Mutating a minibinder against a Rhodococcus STAS domain

The target is a STAS domain-containing protein from Rhodococcus: MKTVLGARPTRRAPAEKPALFSWAVEPEHGRLSVDSAPAADGILVVRISGDIDVTTLPSFGSHLEEAIDERLPFVLDLTDVQFFCASALPVLEIMSARAHRLAVPWAVTGNNALRRPLTAMNMAAAIPFCTDLEDAFRLVAGGMRQGGRSA

The starting binder has 72 residues: MTVEELREKYLEYVEALKNKDFLEADRLWRIIVYEPEDPDGEDVQKIQDEAFEAGMEVYSKLLYETYIEGNQ

Co-folded model of the target and the binder:
Amino acid sequence: MKTVLGARPTRRAPAEKPALFSWAVEPEHGRLSVDSAPAADGILVVRISGDIDVTTLPSFGSHLEEAIDERLPFVLDLTDVQFFCASALPVLEIMSARAHRLAVPWAVTGNNALRRPLTAMNMAAAIPFCTDLEDAFRLVAGGMRQGGRSA
Amino acid sequence: MTVEELREKYLEYVEALKNKDFLEADRLWRIIVYEPEDPDGEDVQKIQDEAFEAGMEVYSKLLYETYIEGNQ
């Protein structure tokens, strides 16, 4: 074991995970309603309602990160969300990459408010988007067979 | 909203992004993405695609600097 006492740079803190959106306009969070409940086959349903805008984006990102870090298969149910700000798209992309790295099967279901931007930005392959909950469950269950048999 | 009016909203959106006025950017994004009368029109889709690209460039850079920098 090598000792490096006193070799640390001044004041550089190790990378704490800052709030995902420290650049966000408001320190106070907007209002998202988040409900998480188990469903069939050990798959969680994480339902979010409210607008995902620049004031609620930190809450959206934090809940999605927490769901992924639980390492349980889940469906993100956004069918009650009627507005997605542009900045929600790269949040989904970052979190999808995280879920992939952690081998967490997941899917997101929503409406045209999310589908249209995902298609326009050619992100549909990166984001496991489904048009309804049944398809989302099939996608998640398929991912469990590929990577997490006997989970 | 006409294509000309939509183009004006897009220019305002780009300006809001430059000024880091993200509340105004969100307001304009809603208008650009959800209010066009002819969503299948080539001119409408081109304007929307430009708005998606402008927003993605700004927001992806901000998130990368905040999130990825913390992963070192």
């Amino acid at each position: 074991m090598k000792t490096v006492l006193g070799a640390r740079p001044t004041r550089r803190a190790p990378a704490e995970k800052p709030a995902l959106f420290s650049w966000a306009v408001e320190p106070e969070h907007g209002r998202l309603s988040v409900d998480s409940a188990p469903a069939a086959d050990g798959i969680l349903v994480v339902r979010i309602s409210g607008d995902i805008d620049v004031t609620t984006l930190p809450s959206f990102g934090s809940h999605l990160e927490e769901a992924i870090d639980e390492r349980l298969p889940f469906v993100l149910d956004l069918t009650d969300v009627q507005f997605f700000c542009a900045s929600a798209l790269p949040v989904l992309e970052i979190m999808s990459a995280r879920a992939h790295r952690l081998a967490v099967p997941w899917a997101v279901t929503g409406n045209n408010a999310l589908r249209r931007p995902l298609t326009a930005m050619n992100m549909a392959a990166a984001i496991p988007f489904c048009t309804d909950l049944e398809d989302a469950f099939r996608l998640v269950a398929g991912g469990m067979r590929q990577g997490g048999r006997s989970a | 909203m006409t294509v000309e009016e939509l183009r004006e909203k897009y220019l305002e959106y780009v300006e809001a992004l430059k000024n880091k006025d993200f509340l105004e950017a969100d307001r304009l994004w809603r208008i650009i993405v959800y209010e066009p009368e002819d969503p299948d029109g080539e001119d409408v889709q081109k304007i929307q695609d430009e708005a998606f690209e402008a927003g993605m460039e700004v927001y992806s850079k901000l998130l990368y600097e905040t999130y990825i920098e913390g992963n070192q």

The site on the target includes a loop carrying L20 and W23, an acidic stretch with D51 and D53 beside V54, and the loop F83 to C85. Next to these lies a largely nonpolar helical surface running from A86 to I94 and from A113 to M121, with R116 supplying a positive charge. The binder's second helix lays D26, W29, R30 and Y34 around target F83, while its third presents F52, M56, Y59 and L63 along the helical surface toward target W23.

All structures and binding outcomes here come from computer prediction, and none has been measured. Each mutant is compared with the reference, the best design so far, which is initially the starting binder.

L62T + G70A is expected to hurt binding. Binder residue 62 still touches target W23, and the new alanine only grazes target P18. Threonine offers less nonpolar surface than leucine and suits a helix less well, which may be the cost, though the contacts show little difference.

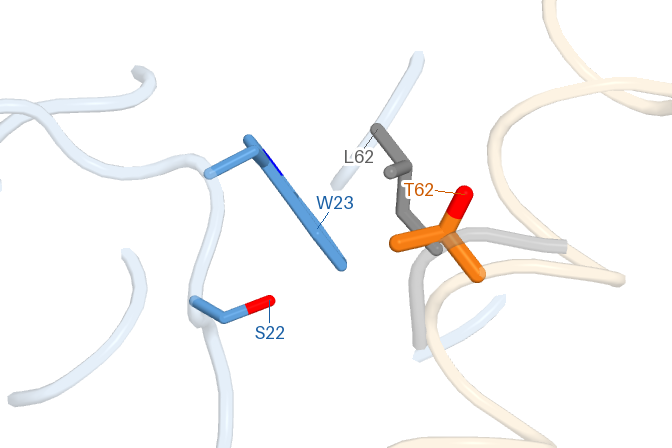
L62T beside target S22 and W23, with the old side chain in gray, the new one in orange and target residues in blue. In every panel, a dashed line is a polar contact in that particular model; the text follows the consensus of the predictions, so the two can differ.

L62P is also expected to hurt. Proline keeps the contact with target W23, but binder L63 loses target W23 and V91, and binder Q48 loses its hydrogen bond to target R116. Proline lacks the backbone NH that a helix needs, so it probably distorts the third helix.

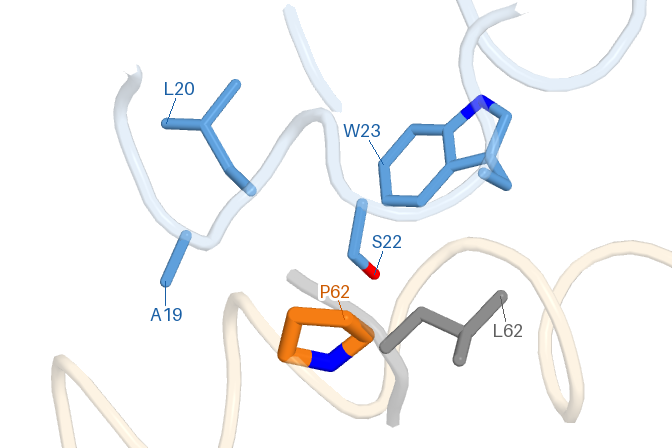
L62P near target A19, L20, S22 and W23, with the old binder laid onto the new pose.

For L23Y + Y34F + L63Y, the expectation is that binding is badly hurt. Binder Y23 adds target T55 to its contact with V54. However, F34 lacks the hydroxyl and loses the hydrogen bond to the target's A113 backbone, while Y63 gives up target F21. Binder Y67 also loses its bond to target R98. The blame cannot be assigned to one mutation.

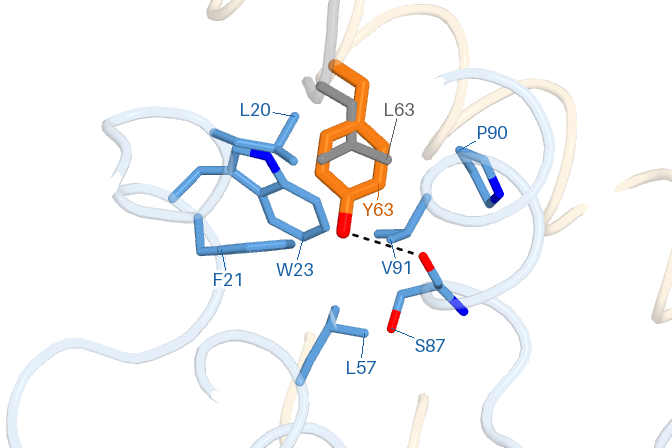
L63Y among target L20, F21, W23, L57, S87, P90 and V91.

F52I + T66N is expected to help, and it becomes the reference. Binder F52 spans target R116, P117, A120 and M121, whereas isoleucine touches just P117 and A120. N66 keeps target L20 and adds a hydrogen bond to target S22. The gain comes despite lost hydrogen bonds at binder Y34 and Q48, so it may reflect a more comfortable fit for the compact side chain, the new polar contact, or both.

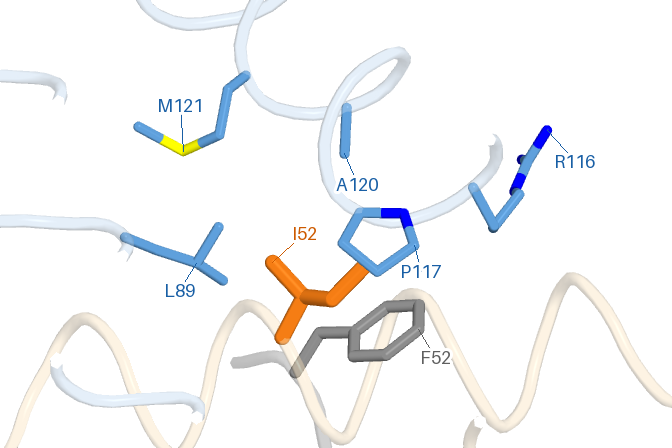
F52I facing target L89, R116, P117, A120 and M121.

R30K + I52L + L62F is expected to hurt considerably. Binder K30 stays on target F83, but L52 leaves target A120 and reaches A86, L89 and M121. F62 trades target W23 for a faint touch on S22. The whole binder shifts, and its L63 also loses target W23. Substitutions that look conservative can together change how a helix sits.

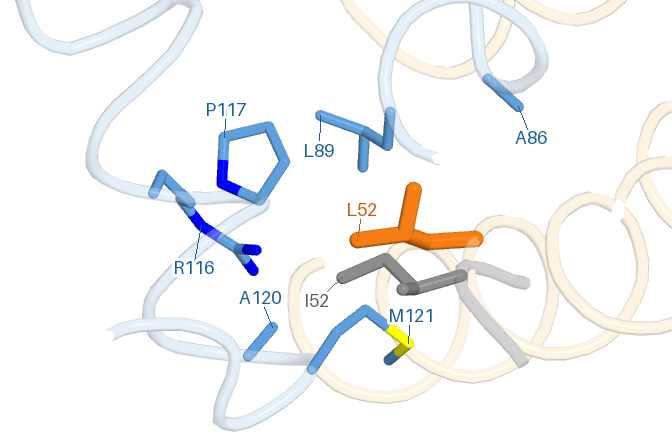
I52L with target A86, L89, R116, P117, A120 and M121.

With R30M + L63I, the change is expected to hurt. Methionine lies against target F83 and C85 but removes a positive charge near the target's aspartates. Binder I63 keeps target W23, P90 and I94 while losing L20, F21 and V91. Isoleucine branches closer to the backbone than leucine does, so it may fill this hollow less completely.

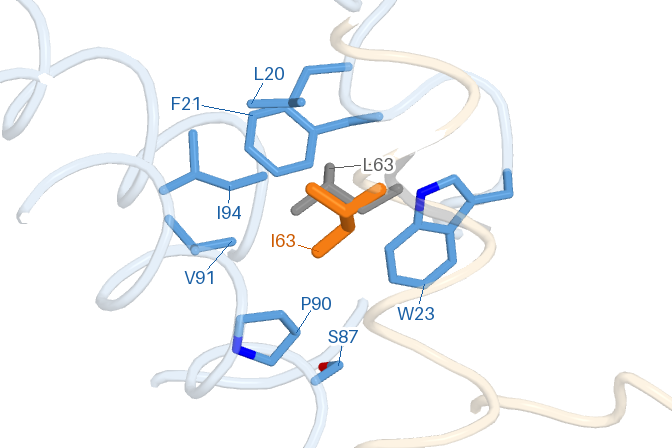
L63I amid target L20, F21, W23, S87, P90, V91 and I94.

F22Y + M56E is expected to hurt a great deal. Binder residue 22 rests on target W23 with either ring. At 56, methionine covers target L89, P90 and M121, whereas glutamate keeps only M121 and sits near target E93. An acid on a greasy patch, next to another acid, is the likelier culprit.

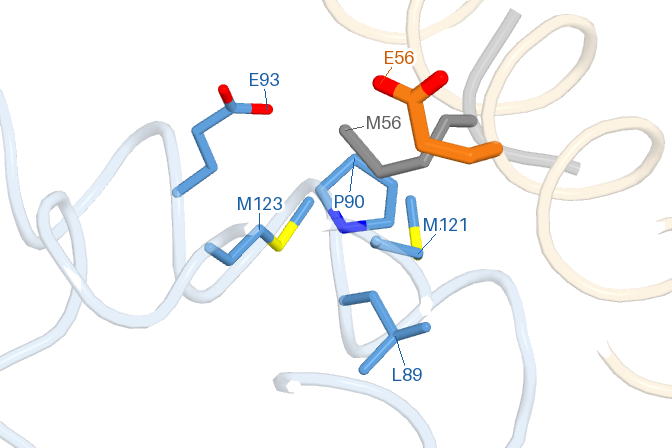
M56E near target L89, P90, E93, M121 and M123.

Y13S + L23Y + M56W is likewise expected to do serious harm. Binder S13 loses a marginal contact with target A86, and Y23 moves from target V54 to V25 and T55. W56 keeps methionine's partners and adds target E93 and M123, but binder W29 loses target L89. The rigid indole may crowd the interface, although the other mutations could also be responsible.

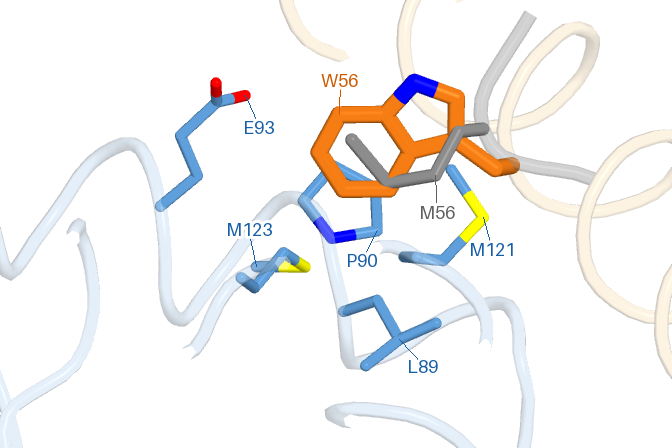
M56W against target L89, P90, E93, M121 and M123.

Q45L + N66T is expected to make no real difference, so the reference stands. Binder L45 stays against target R116 and adds a hydrogen bond through its backbone. Restoring threonine at 66 keeps target L20 but removes the bond to S22. That bond therefore looks dispensable, unless the new contacts with R116 compensate.

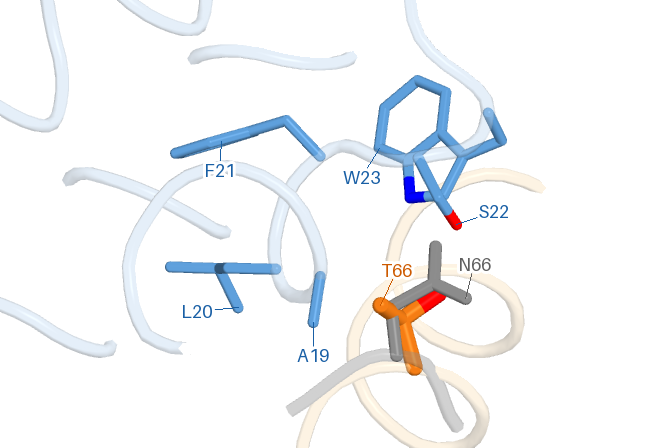
N66T alongside target A19, L20, F21, S22 and W23.

Y34F + Q48D is expected to hurt. In this reference, binder Y34 touches target F83 and A113 and hydrogen-bonds to the F84 backbone, but phenylalanine retains only A113. D48 forms a salt bridge with target R116, yet binder D49 loses its own and the pose shifts. The new bridge appears merely to replace an existing one.

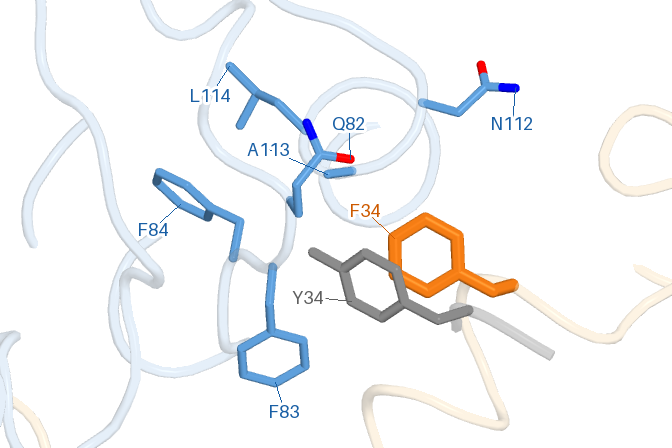
Y34F near target Q82, F83, F84, N112, A113 and L114.

The pair D26E + Y59R is expected to hurt severely. Binder D26 touches target F83 and hydrogen-bonds to the V54 backbone, while the longer glutamate bonds to target A86 and S87 instead. R59 also bonds to target S87 and reaches P90, and binder L62 loses target W23. The added hydrogen bonds may not repay the cost of stripping water from charged groups.

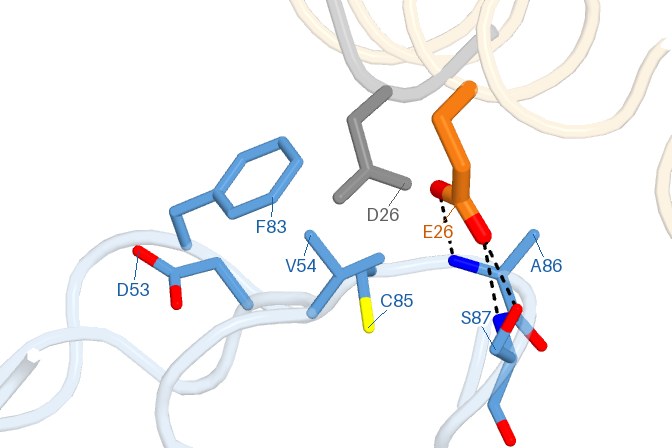
D26E with target D53, V54, F83, C85, A86 and S87.

Y34T + M56F + L63R is expected to hurt heavily. Binder T34 makes no lasting contact with the target, while F56 keeps methionine's partners and adds target M123. R63 finds a salt bridge with target E93 but abandons L20, F21 and V91, and binder N66 and Y67 also leave L20. The bridge seems a poor exchange for the lost nonpolar packing.

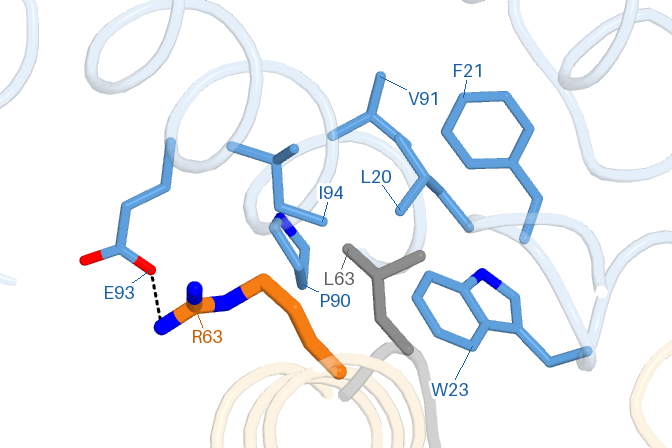
L63R among target L20, F21, W23, P90, V91, E93 and I94.

E8Q is expected neither to help nor to hurt, and it is not kept. Position 8 lies on the binder's first helix, where neither side chain holds a contact with the target. Binder I52 loses target A120, with no apparent consequence.

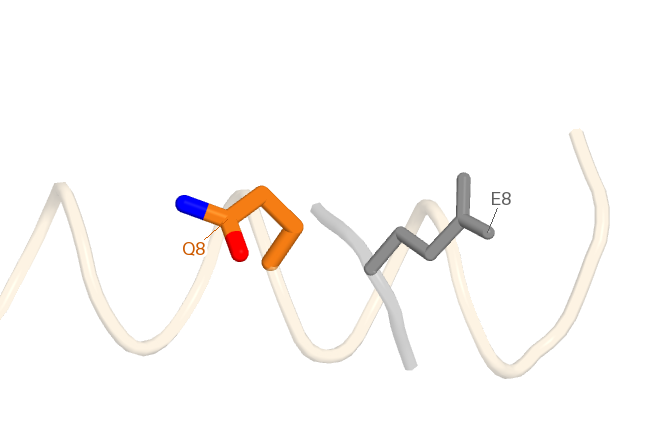
E8Q, with no target residue close enough to be drawn.

W29Q + D40G + Y59M is expected to help, and all three mutations pass into the reference. Binder Q29 keeps target F83, C85 and A86, releases L89 and P117, and hydrogen-bonds to the backbone of A86 in place of F84. M59 leaves target A86 but reaches W23 and P90, while G40 gives up a loop salt bridge to target R115. Slimmer, flexible side chains may settle better than the large rings, though no mutation is isolated.

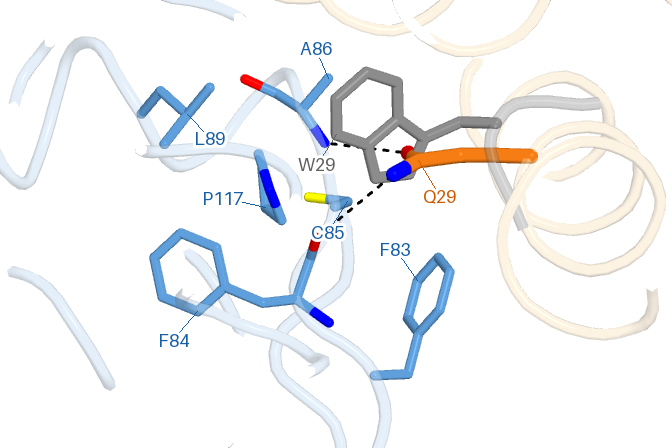
W29Q beside target F83, F84, C85, A86, L89 and P117.

Q29D + Q45S + Q48D is expected to hurt drastically, and the binder can no longer be placed reliably. In the reference, binder Q29 bonds to the target's A86 backbone, Q48 bonds to target R116, and Q45 brushes that arginine. Aspartate is shorter than glutamine, is charged and cannot donate a hydrogen bond, which could matter at 29. Without a trustworthy structure this remains conjecture.

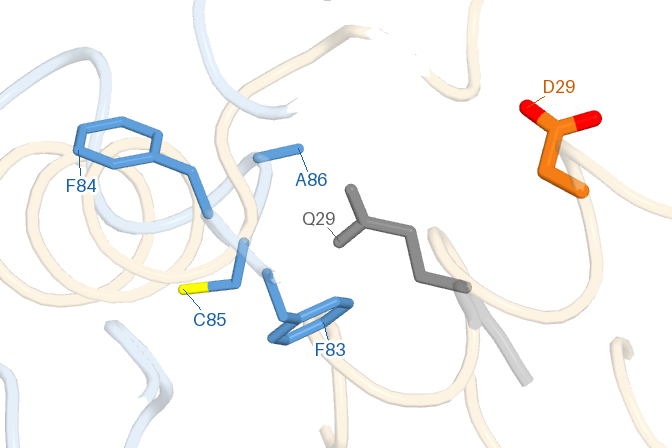
Q29D near target F83, F84, C85 and A86, with the mutant laid onto the earlier design's pose.

Q29M + G55E is expected to hurt markedly. Binder M29 keeps only target F83 and loses the backbone hydrogen bond. Glutamate at 55, where glycine scarcely meets the target, now presses on and bonds to target A86 and S87. Binder L23, D26 and Y34 each lose a contact, suggesting that the second helix is less well seated.

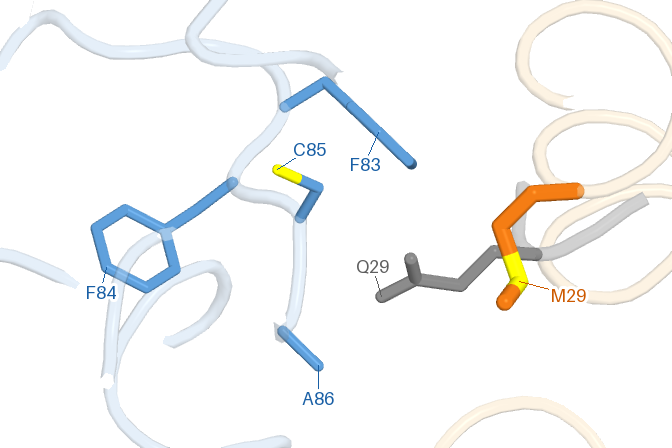
Q29M next to target F83, F84, C85 and A86.

D38N on its own is expected to help, and it joins the reference. Neither side chain at this binder loop position steadily contacts the target, although binder L63 regains target P90. Removing a charge might affect the loop, but the contacts do not explain the gain.

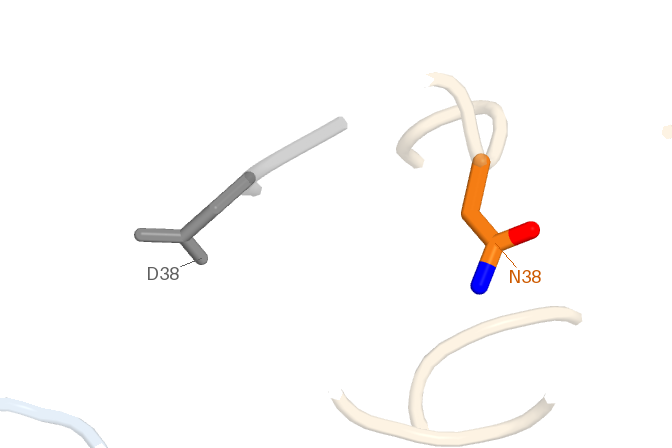
D38N, with the old binder laid onto the new pose and no target residue close enough to be drawn.

That mutant is the best design overall, carrying W29Q + D38N + D40G + F52I + Y59M + T66N. Its interface is confidently modelled, and it is predicted to bind far better than the starting binder.

Its sequence is: MTVEELREKYLEYVEALKNKDFLEADRLQRIIVYEPENPGGEDVQKIQDEAIEAGMEVMSKLLYENYIEGNQ

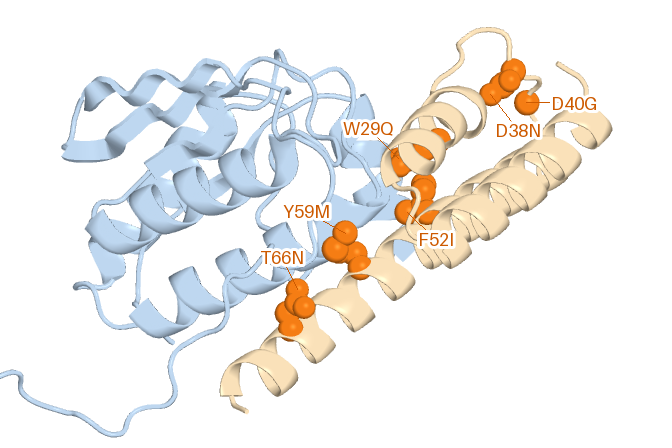
The final complex, with the target in pale blue, the binder in pale orange and side chains that differ from the start as orange spheres.

The predictions favor moderately sized nonpolar side chains along the binder's third helix. I52 covers target P117, A120 and M121, M56 covers L89, P90 and M121, M59 lies on W23 and P90, and L63 sits among L20, W23, P90 and I94. Leucine is also preferred at binder position 62. On the second helix, binder F22 and L23 supply nonpolar cover for target W23 and V54.

Around target F83, the predictions favor side chains that both pack and make polar contacts. Binder D26 bonds to the target's V54 backbone despite lying near D53, Q29 to the F84 and A86 backbone, and Y34 to the F84 and A113 backbone. Binder R30 pairs with target D51 and D53, while binder Q48 and D49 engage target R116. Away from the contacts, neutral asparagine is favored over aspartate at binder position 38.

The changes to avoid in the binder are proline at 62, charges or large rings at 56 and 63, tyrosine at 23, loss of the Y34 hydroxyl, aspartate at 48, and acids reaching toward target A86 and S87. Most were tried only in combination, so these cautions are inferences. Added hydrogen bonds or salt bridges do not by themselves signal better predicted binding on this target, especially when existing packing is lost.